Researcher: A phenylalanine in one of the target's loops stands out at this site. The target is a PDZ domain-containing protein from Niabella, possibly just one domain of it, and the design is a helical minibinder.

Target: MDSFGVQKPSLKKLAHQPAIPALTIMTGDVSNIKPVDFLGGLIKSVDGLGDRSAYGLPDENGVIVINEGKGLLEQSKLHAKDVILMADGKKIESVKELLDIYHTLKNFNSIINLSIIRGQQQMEIKLKIK

Starting binder: SYLEEFIRKLEAMDDPMIHILVKVLRELMREYREAEGSNEERAEETGRLIKMLITILMDLARERQ

Predicted structure:
Amino acid sequence: MDSFGVQKPSLKKLAHQPAIPALTIMTGDVSNIKPVDFLGGLIKSVDGLGDRSAYGLPDENGVIVINEGKGLLEQSKLHAKDVILMADGKKIESVKELLDIYHTLKNFNSIINLSIIRGQQQMEIKLKIK
Amino acid sequence: SYLEEFIRKLEAMDDPMIHILVKVLRELMREYREAEGSNEERAEETGRLIKMLITILMDLARERQ
Repeated sequence: MDSFGVQKPSLKKLAHQPAIPALTIMTGDVSNIKPVDFLGGLIKSVDGLGDRSAYGLPDENGVIVINEGKGLLEQSKLHAKDVILMADGKKIESVKELLDIYHTLKNFNSIINLSIIRGQQQMEIKLKIK
Repeated sequence: SYLEEFIRKLEAMDDPMIHILVKVLRELMREYREAEGSNEERAEETGRLIKMLITILMDLARERQ
């Protein structure tokens, strides 16, 4: 099978979104599979048994830091390959849950307390959000 | 705003406890805005209460769906 032949019609239709980018924006859903930008870095949800095994996680939940970038993730001392498991005592199962907490708190708080795993060790990180 | 959309979804739920807690949240938000810029210590205290209440509401909303 030719990769451009299989992908071309679907990608063309998506790329051919003529004047309705708002529909994509209005879904608001964050893909658990694809990385997203957050506070200057790049994050994604833990995806399946492969990620659980690769990062030594207790279950298939959490948010992986792909790249801390240059910004508040880096300033908060988060590193690539960290996995966020808890935020302010609440279990974080996905990027959506982390973003929900961030967006509800960002106007009233300057810190979110994270529990993370780094190299099979759990630790606490104060995430700067202002 | 994202927070107002979150609150609107909570208010649409048929749960009297969530409705009471949302009223408390709105009072705390008003208190935060009054303290912000003039009484930073009180703004920080109120912000911590807002965080606690939002966390509780998120858990309750997940349980009720």

How do they meet?

Modeller: That residue, Phe108, is surrounded by the binder's Leu3, Met29, Tyr32 and Ile50. Binder helices 1 and 3 lie against a target helix bearing Asp100, Ile101, Thr104 and Leu105, and helix 3 also reaches the target's loop residues Asp88 and Lys90. All structures and binding effects here are computed, with no experimental test behind them.

Researcher: Each step is compared with the parent sequence, the best design so far. What does histidine in place of Met58, on helix 3, do?

Modeller: It ranks worse. Methionine lies against the target's Lys90, Asp100, Ile101 and Thr104, whereas histidine finds no lasting contact. The salt bridge from binder Asp59 to Lys90 also goes. A flexible, nonpolar chain probably fits here better than a polar ring.

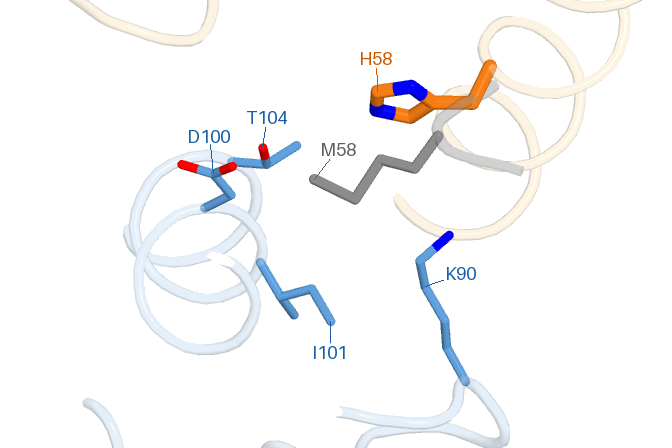
Histidine in place of Met58 near Lys90, Asp100, Ile101 and Thr104, with the old side chain gray, the new one orange and target residues blue. Here and below, any dashes link polar atoms that lie close in one sampled model; some don't hold up in repeat predictions, and the text doesn't count them.

Researcher: What about tryptophan in place of Tyr32 on helix 2, with leucine in place of Arg48, serine in place of Ile54 and glutamate in place of Met58 on helix 3?

Modeller: Computed binding goes down sharply, and no reliable bound arrangement emerges. Losing the nonpolar cover that Ile54 and Met58 give the target helix is a plausible cause, but no single mutation can be blamed.

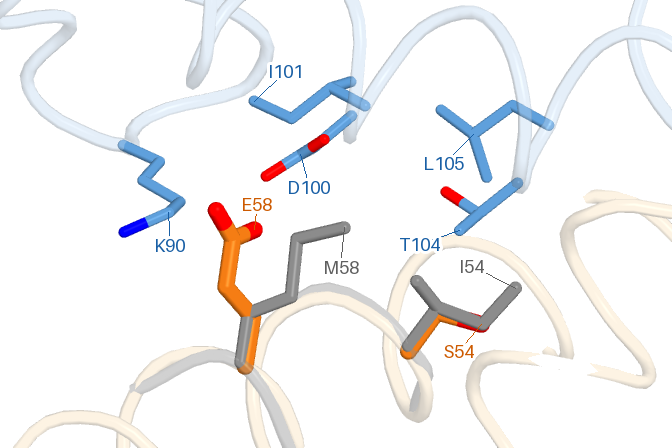
Glutamate in place of Met58 and serine in place of Ile54, overlaid on the parent's pose near target Ile101, Thr104 and Leu105.

Researcher: And lysine in place of Arg33, on helix 2?

Modeller: That is predicted to be neutral, so the parent stays. The positive charge is preserved, and neither side chain holds on to the target.

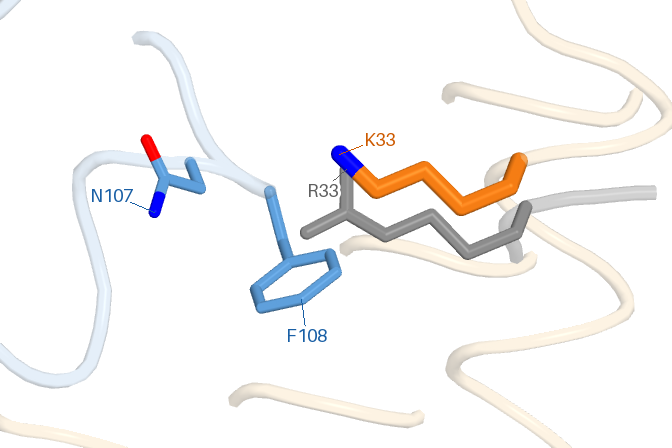
Lysine in place of Arg33, with target Asn107 and Phe108.

Researcher: How does threonine in place of Ile56, on helix 3, fare?

Modeller: It ranks better and enters the parent sequence. Neither residue makes a stable contact with the target, so the interface doesn't explain the gain.

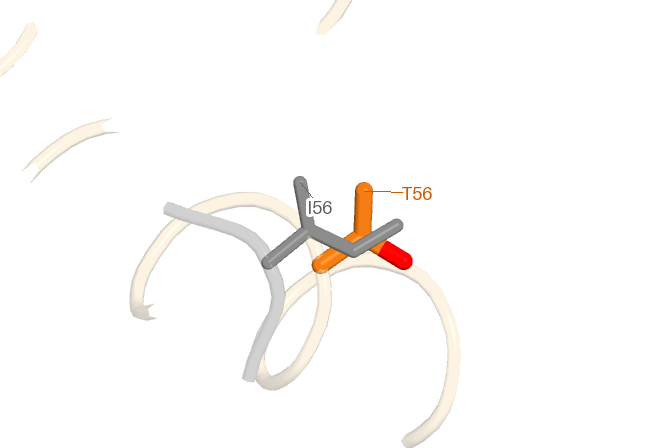
Threonine in place of Ile56, with no target residue near enough to show.

Researcher: Next door, what about tryptophan in place of Thr55?

Modeller: The mutation is computed to be unfavorable. Threonine rests against the target's Lys90. Tryptophan adds Ala87, Asp88 and Ile101, with a hydrogen bond to Asp88, but binder Met58 loses touch with Lys90. The large ring may crowd its neighbor, and extra contacts need not mean a better fit.

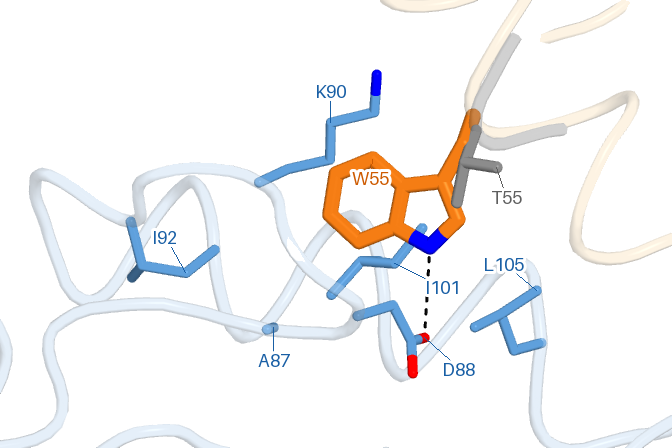
Tryptophan in place of Thr55, among target Ala87, Asp88, Lys90 and Ile101.

Researcher: And tyrosine in place of Met58?

Modeller: It ranks far worse. Methionine's packing against the target's Lys90, Ile101 and Thr104 gives way to a glancing touch on Asp100 and Thr104. Binder Thr55 and Asp59 lose Lys90, and Leu3 loses Thr104. As with histidine, a rigid ring seems unable to settle here.

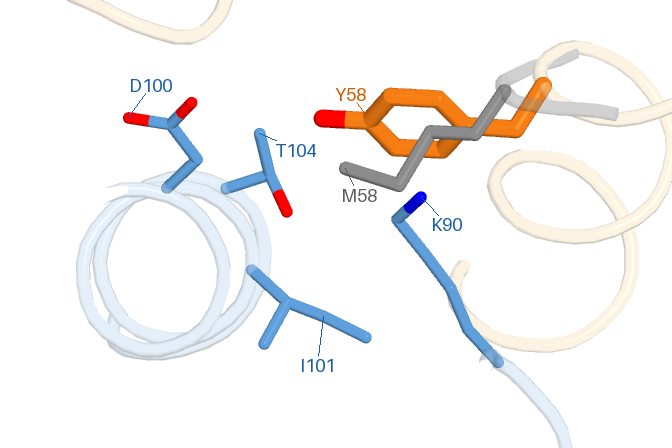
Tyrosine in place of Met58, beside target Lys90, Asp100, Ile101 and Thr104.

Researcher: On helix 1, what does isoleucine in place of Leu3 do?

Modeller: It is predicted to be beneficial and is carried forward. Yet isoleucine only grazes the target's Thr104 and Phe108, where leucine sits against both, and binder Tyr32 loses its hydrogen bond to the target's Asn107 backbone. The contacts leave this gain unexplained.

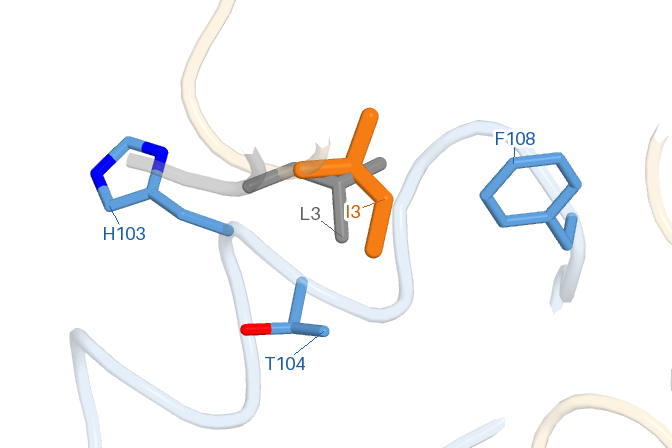
Isoleucine in place of Leu3, near target His103, Thr104 and Phe108.

Researcher: Take glutamine in place of Phe6 on helix 1, plus valine in place of Lys51, leucine in place of Ile54 and histidine in place of Arg62 on helix 3.

Modeller: The combination is computed to be strongly unfavorable, and the binder cannot be placed with confidence. In the parent, Phe6 covers the target's Thr104, while Lys51 forms a salt bridge with Asp88 and a hydrogen bond to the Ile111 backbone. Valine can form neither, though this step cannot separate the mutations' effects.

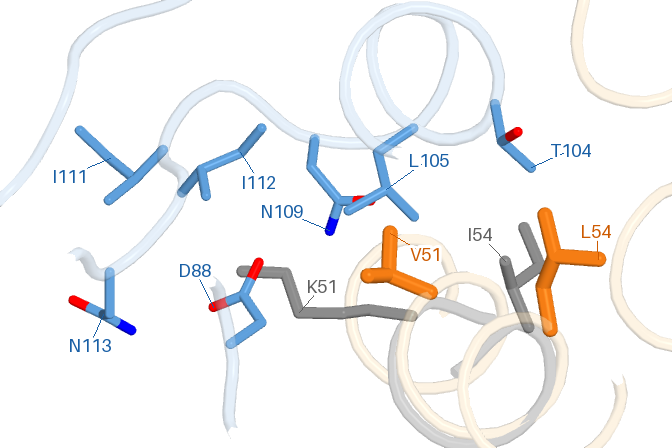
Valine in place of Lys51 and leucine in place of Ile54, overlaid on the parent's pose near target Asp88, Thr104, Leu105 and Ile111.

Researcher: What about glycine in place of Met29, on helix 2?

Modeller: Computed binding goes down. Methionine leans on the target's Phe108, and glycine has no side chain to do so. Binder Tyr32 regains its bond to Asn107, but Asp59 loses its salt bridge. Uncovering the ring probably costs packing, and glycine may also loosen the helix.

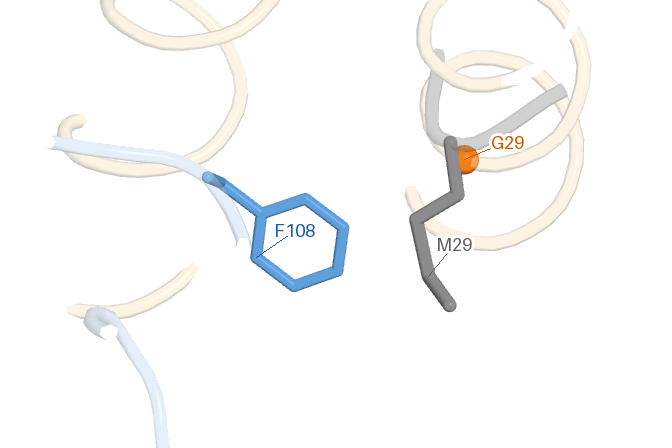
Glycine in place of Met29, next to target Phe108.

Researcher: And isoleucine in place of Thr55?

Modeller: This ranks better and joins the parent sequence. In the outgoing parent, threonine just brushes the target's Asp88 and Ile101. Isoleucine settles against Ile101 and Lys90, and binder Tyr32 recovers its bond to Asn107. A medium-sized nonpolar group seems to fill the space without tryptophan's bulk.

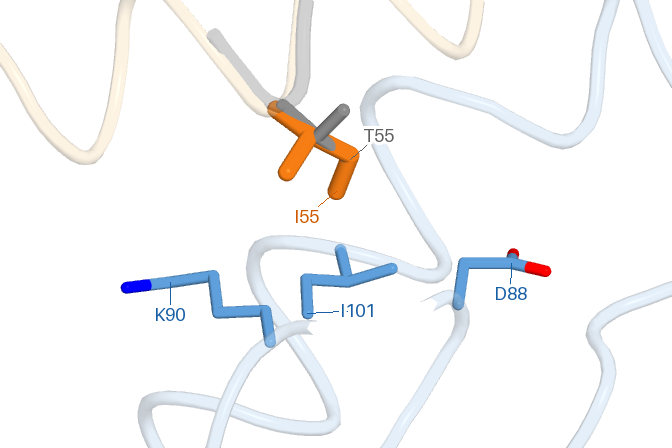
Isoleucine in place of Thr55, with target Asp88, Lys90 and Ile101.

Researcher: How does leucine in place of Tyr32 do?

Modeller: It is predicted to be strongly deleterious. Leucine still meets the target's Phe108 but has no hydroxyl for the Asn107 backbone. Binder Ile3 and Ile54 gain contact with Phe108, while Tyr2 loses Asp100 and Thor104's side of the helix, suggesting that tyrosine at 32 helps seat the wider interface.

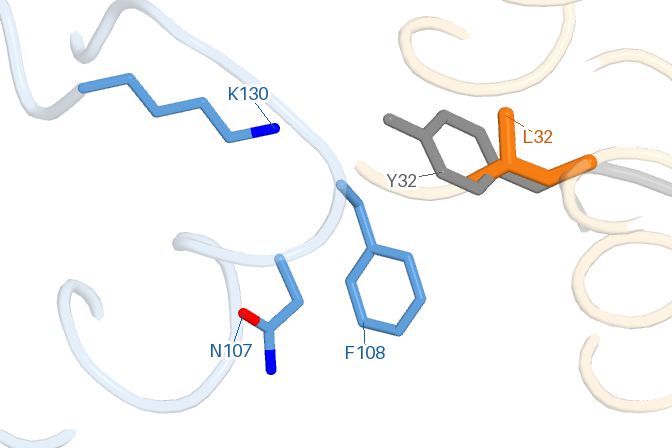
Leucine in place of Tyr32, near target Asn107, Phe108 and Lys130.

Researcher: Consider arginine in place of Tyr2 and methionine in place of Ile3 on helix 1, with asparagine in place of Lys51 and histidine in place of Arg62 on helix 3.

Modeller: Together they rank far worse. The binder shifts, and Arg2 lies against the target's Asn107, leaving tyrosine's spot on Asp100, His103 and Thr104. Met3 and Phe6 trade Thr104 for Phe108. Asn51 makes hydrogen bonds but no salt bridge to Asp88, and His62 drops the bridges to the target's Glu93 and Glu97. Several losses could contribute.

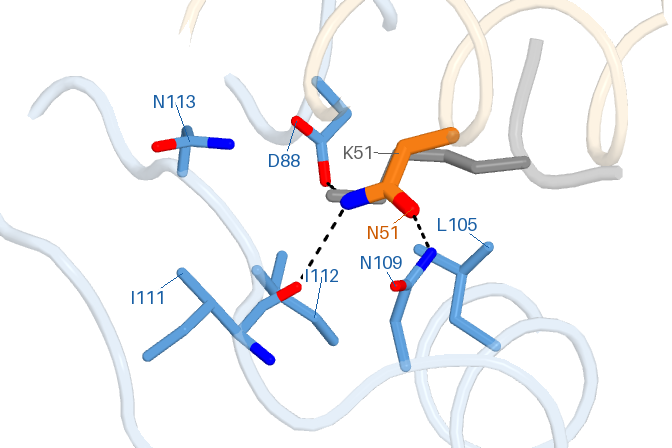
Asparagine in place of Lys51, among target Asp88, Leu105, Asn109 and Ile111.

Researcher: What about phenylalanine in place of Tyr2, methionine in place of Ile3, and glutamine in place of both Asp59 and Arg62?

Modeller: Computed binding goes up, and the whole set is carried forward. Phe2 keeps the ring against the target's Asp100, His103 and Thr104, without the hydrogen bond, and Met3 spans Thr104 and Phe108. Salt bridges are lost, but Gln59 rests on Lys90 and Gln62 hydrogen-bonds to Lys90 and Glu97. Removing arginine's positive charge beside Lys90 may help, though the credit belongs to the group.

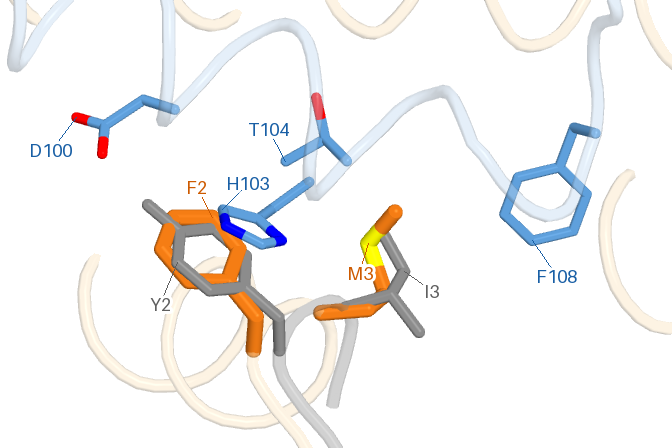
Phenylalanine in place of Tyr2 and methionine in place of Ile3, against target Asp100, His103, Thr104 and Phe108.

Researcher: And serine in place of Lys51 alone?

Modeller: That is computed to be unfavorable. Serine touches the target's Leu105 and hydrogen-bonds to Asn109, but loses Asp88 and the Ile111 backbone. Binder Gly47 also loses its backbone bond to Asn109. Lysine's reach and charge both appear useful.

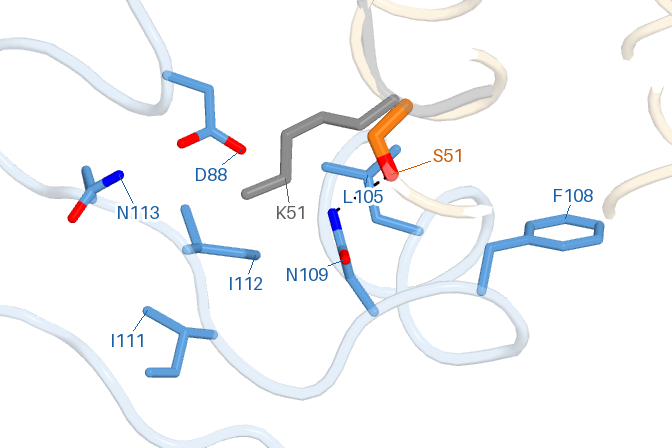
Serine in place of Lys51, near target Asp88, Leu105, Asn109 and Ile111.

Researcher: What does valine in place of Gln59 do?

Modeller: It ranks about the same, so glutamine stays. Both lie against the target's Lys90, a contact that apparently needs no polar group.

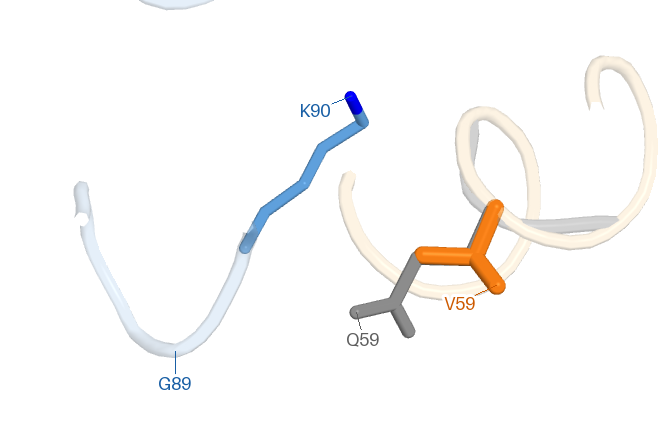
Valine in place of Gln59, beside target Gly89 and Lys90.

Researcher: And serine in place of Arg48?

Modeller: Computed binding is essentially unchanged, and the parent stands. Either residue merely skims the target's Asn109, so arginine probably contributes little.

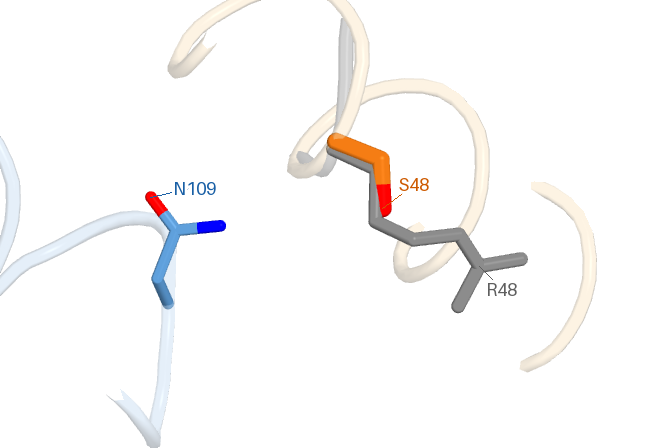
Serine in place of Arg48, with target Asn109.

Researcher: How about leucine in place of Phe6?

Modeller: The prediction is strongly deleterious. Phenylalanine covers the target's Thr104, which leucine hardly reaches. Binder Met58 also loses Asp100, although Gln59 gains a hydrogen bond to the target's Gly89 backbone. The ring's size and flat face probably matter, since being nonpolar isn't enough.

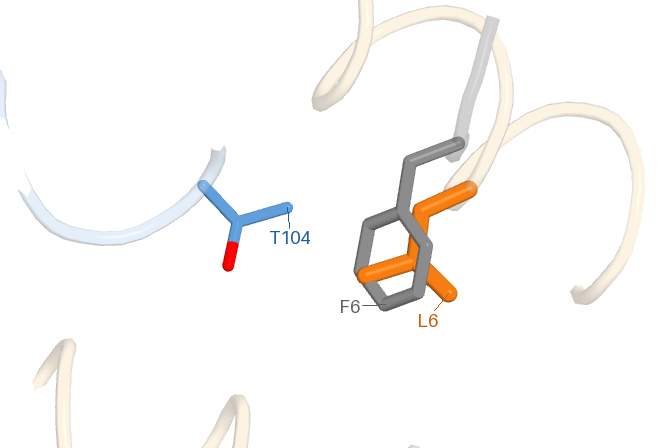
Leucine in place of Phe6, next to target Thr104.

Researcher: And glutamate in place of Tyr32?

Modeller: It ranks far worse. Like leucine, glutamate keeps contact with the target's Phe108 but loses the bond to the Asn107 backbone. That bond is unlikely to be the whole story, since isoleucine at position 3 ranks better while losing it. Tyrosine's ring probably counts too.

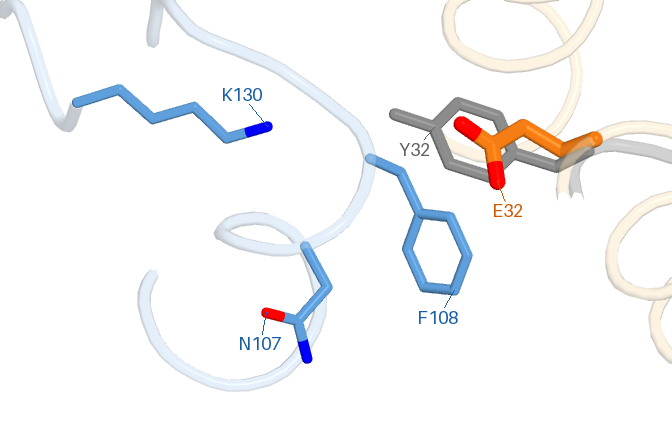
Glutamate in place of Tyr32, near target Asn107, Phe108 and Lys130.

Researcher: What about methionine in place of Gln59?

Modeller: It is predicted to be neutral and isn't kept. Methionine rests on the target's Lys90 as glutamine and valine do, suggesting a tolerant position.

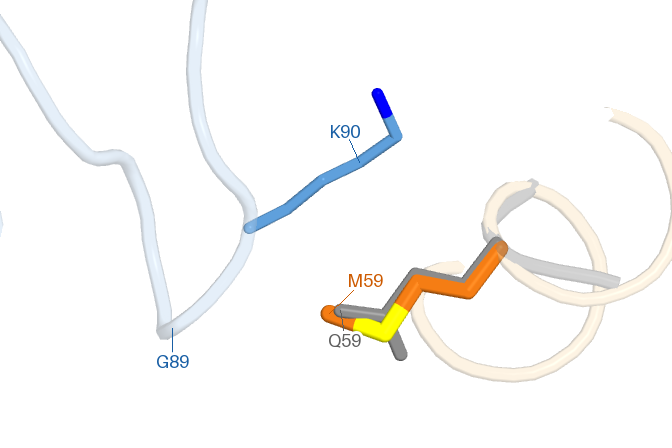
Methionine in place of Gln59, beside target Gly89 and Lys90.

Researcher: Which design comes out best overall?

Modeller: The one carrying Phe2, Met3, Ile55, Thr56, Gln59 and Gln62. It ranks far better than the start, with a confidently predicted interface.

Final binder: SFMEEFIRKLEAMDDPMIHILVKVLRELMREYREAEGSNEERAEETGRLIKMLIITLMQLAQERQ

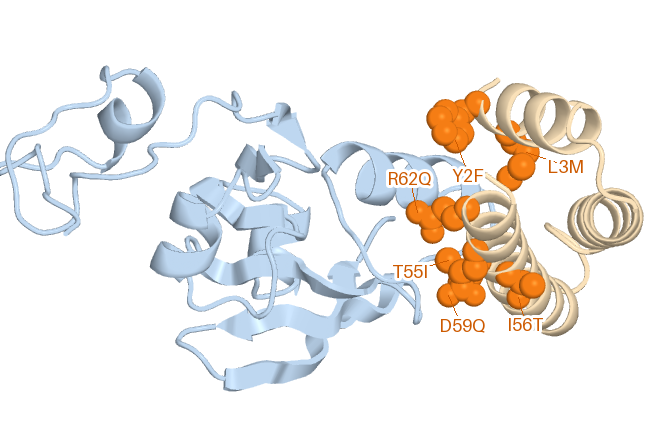
The final complex, with the target pale blue, the binder pale orange and side chains that differ from the start as orange spheres.

Researcher: So what does this target want from a binder?

Modeller: The predictions favor nonpolar cover for the target's Thr104 and Phe108. That means an aromatic ring at binder position 6, methionine at 29, and tyrosine at 32, which also reaches the Asn107 backbone. Phe2, Met3, Ile50 and Ile54 complete that surface, though none is tested alone.

On helix 3, they favor a long, positive lysine at 51 for the target's Asp88, and isoleucine at 55 and flexible methionine at 58 against Ile101. Neutral glutamine at 62 appears to suit the opposite charges of Lys90 and Glu97, and Thr56 is favored for unclear reasons. Positions 33, 48 and 59 tolerate the substitutions tried. The predictions argue against rings at 58, tryptophan at 55, and smaller side chains at 6, 29, 32 and 51.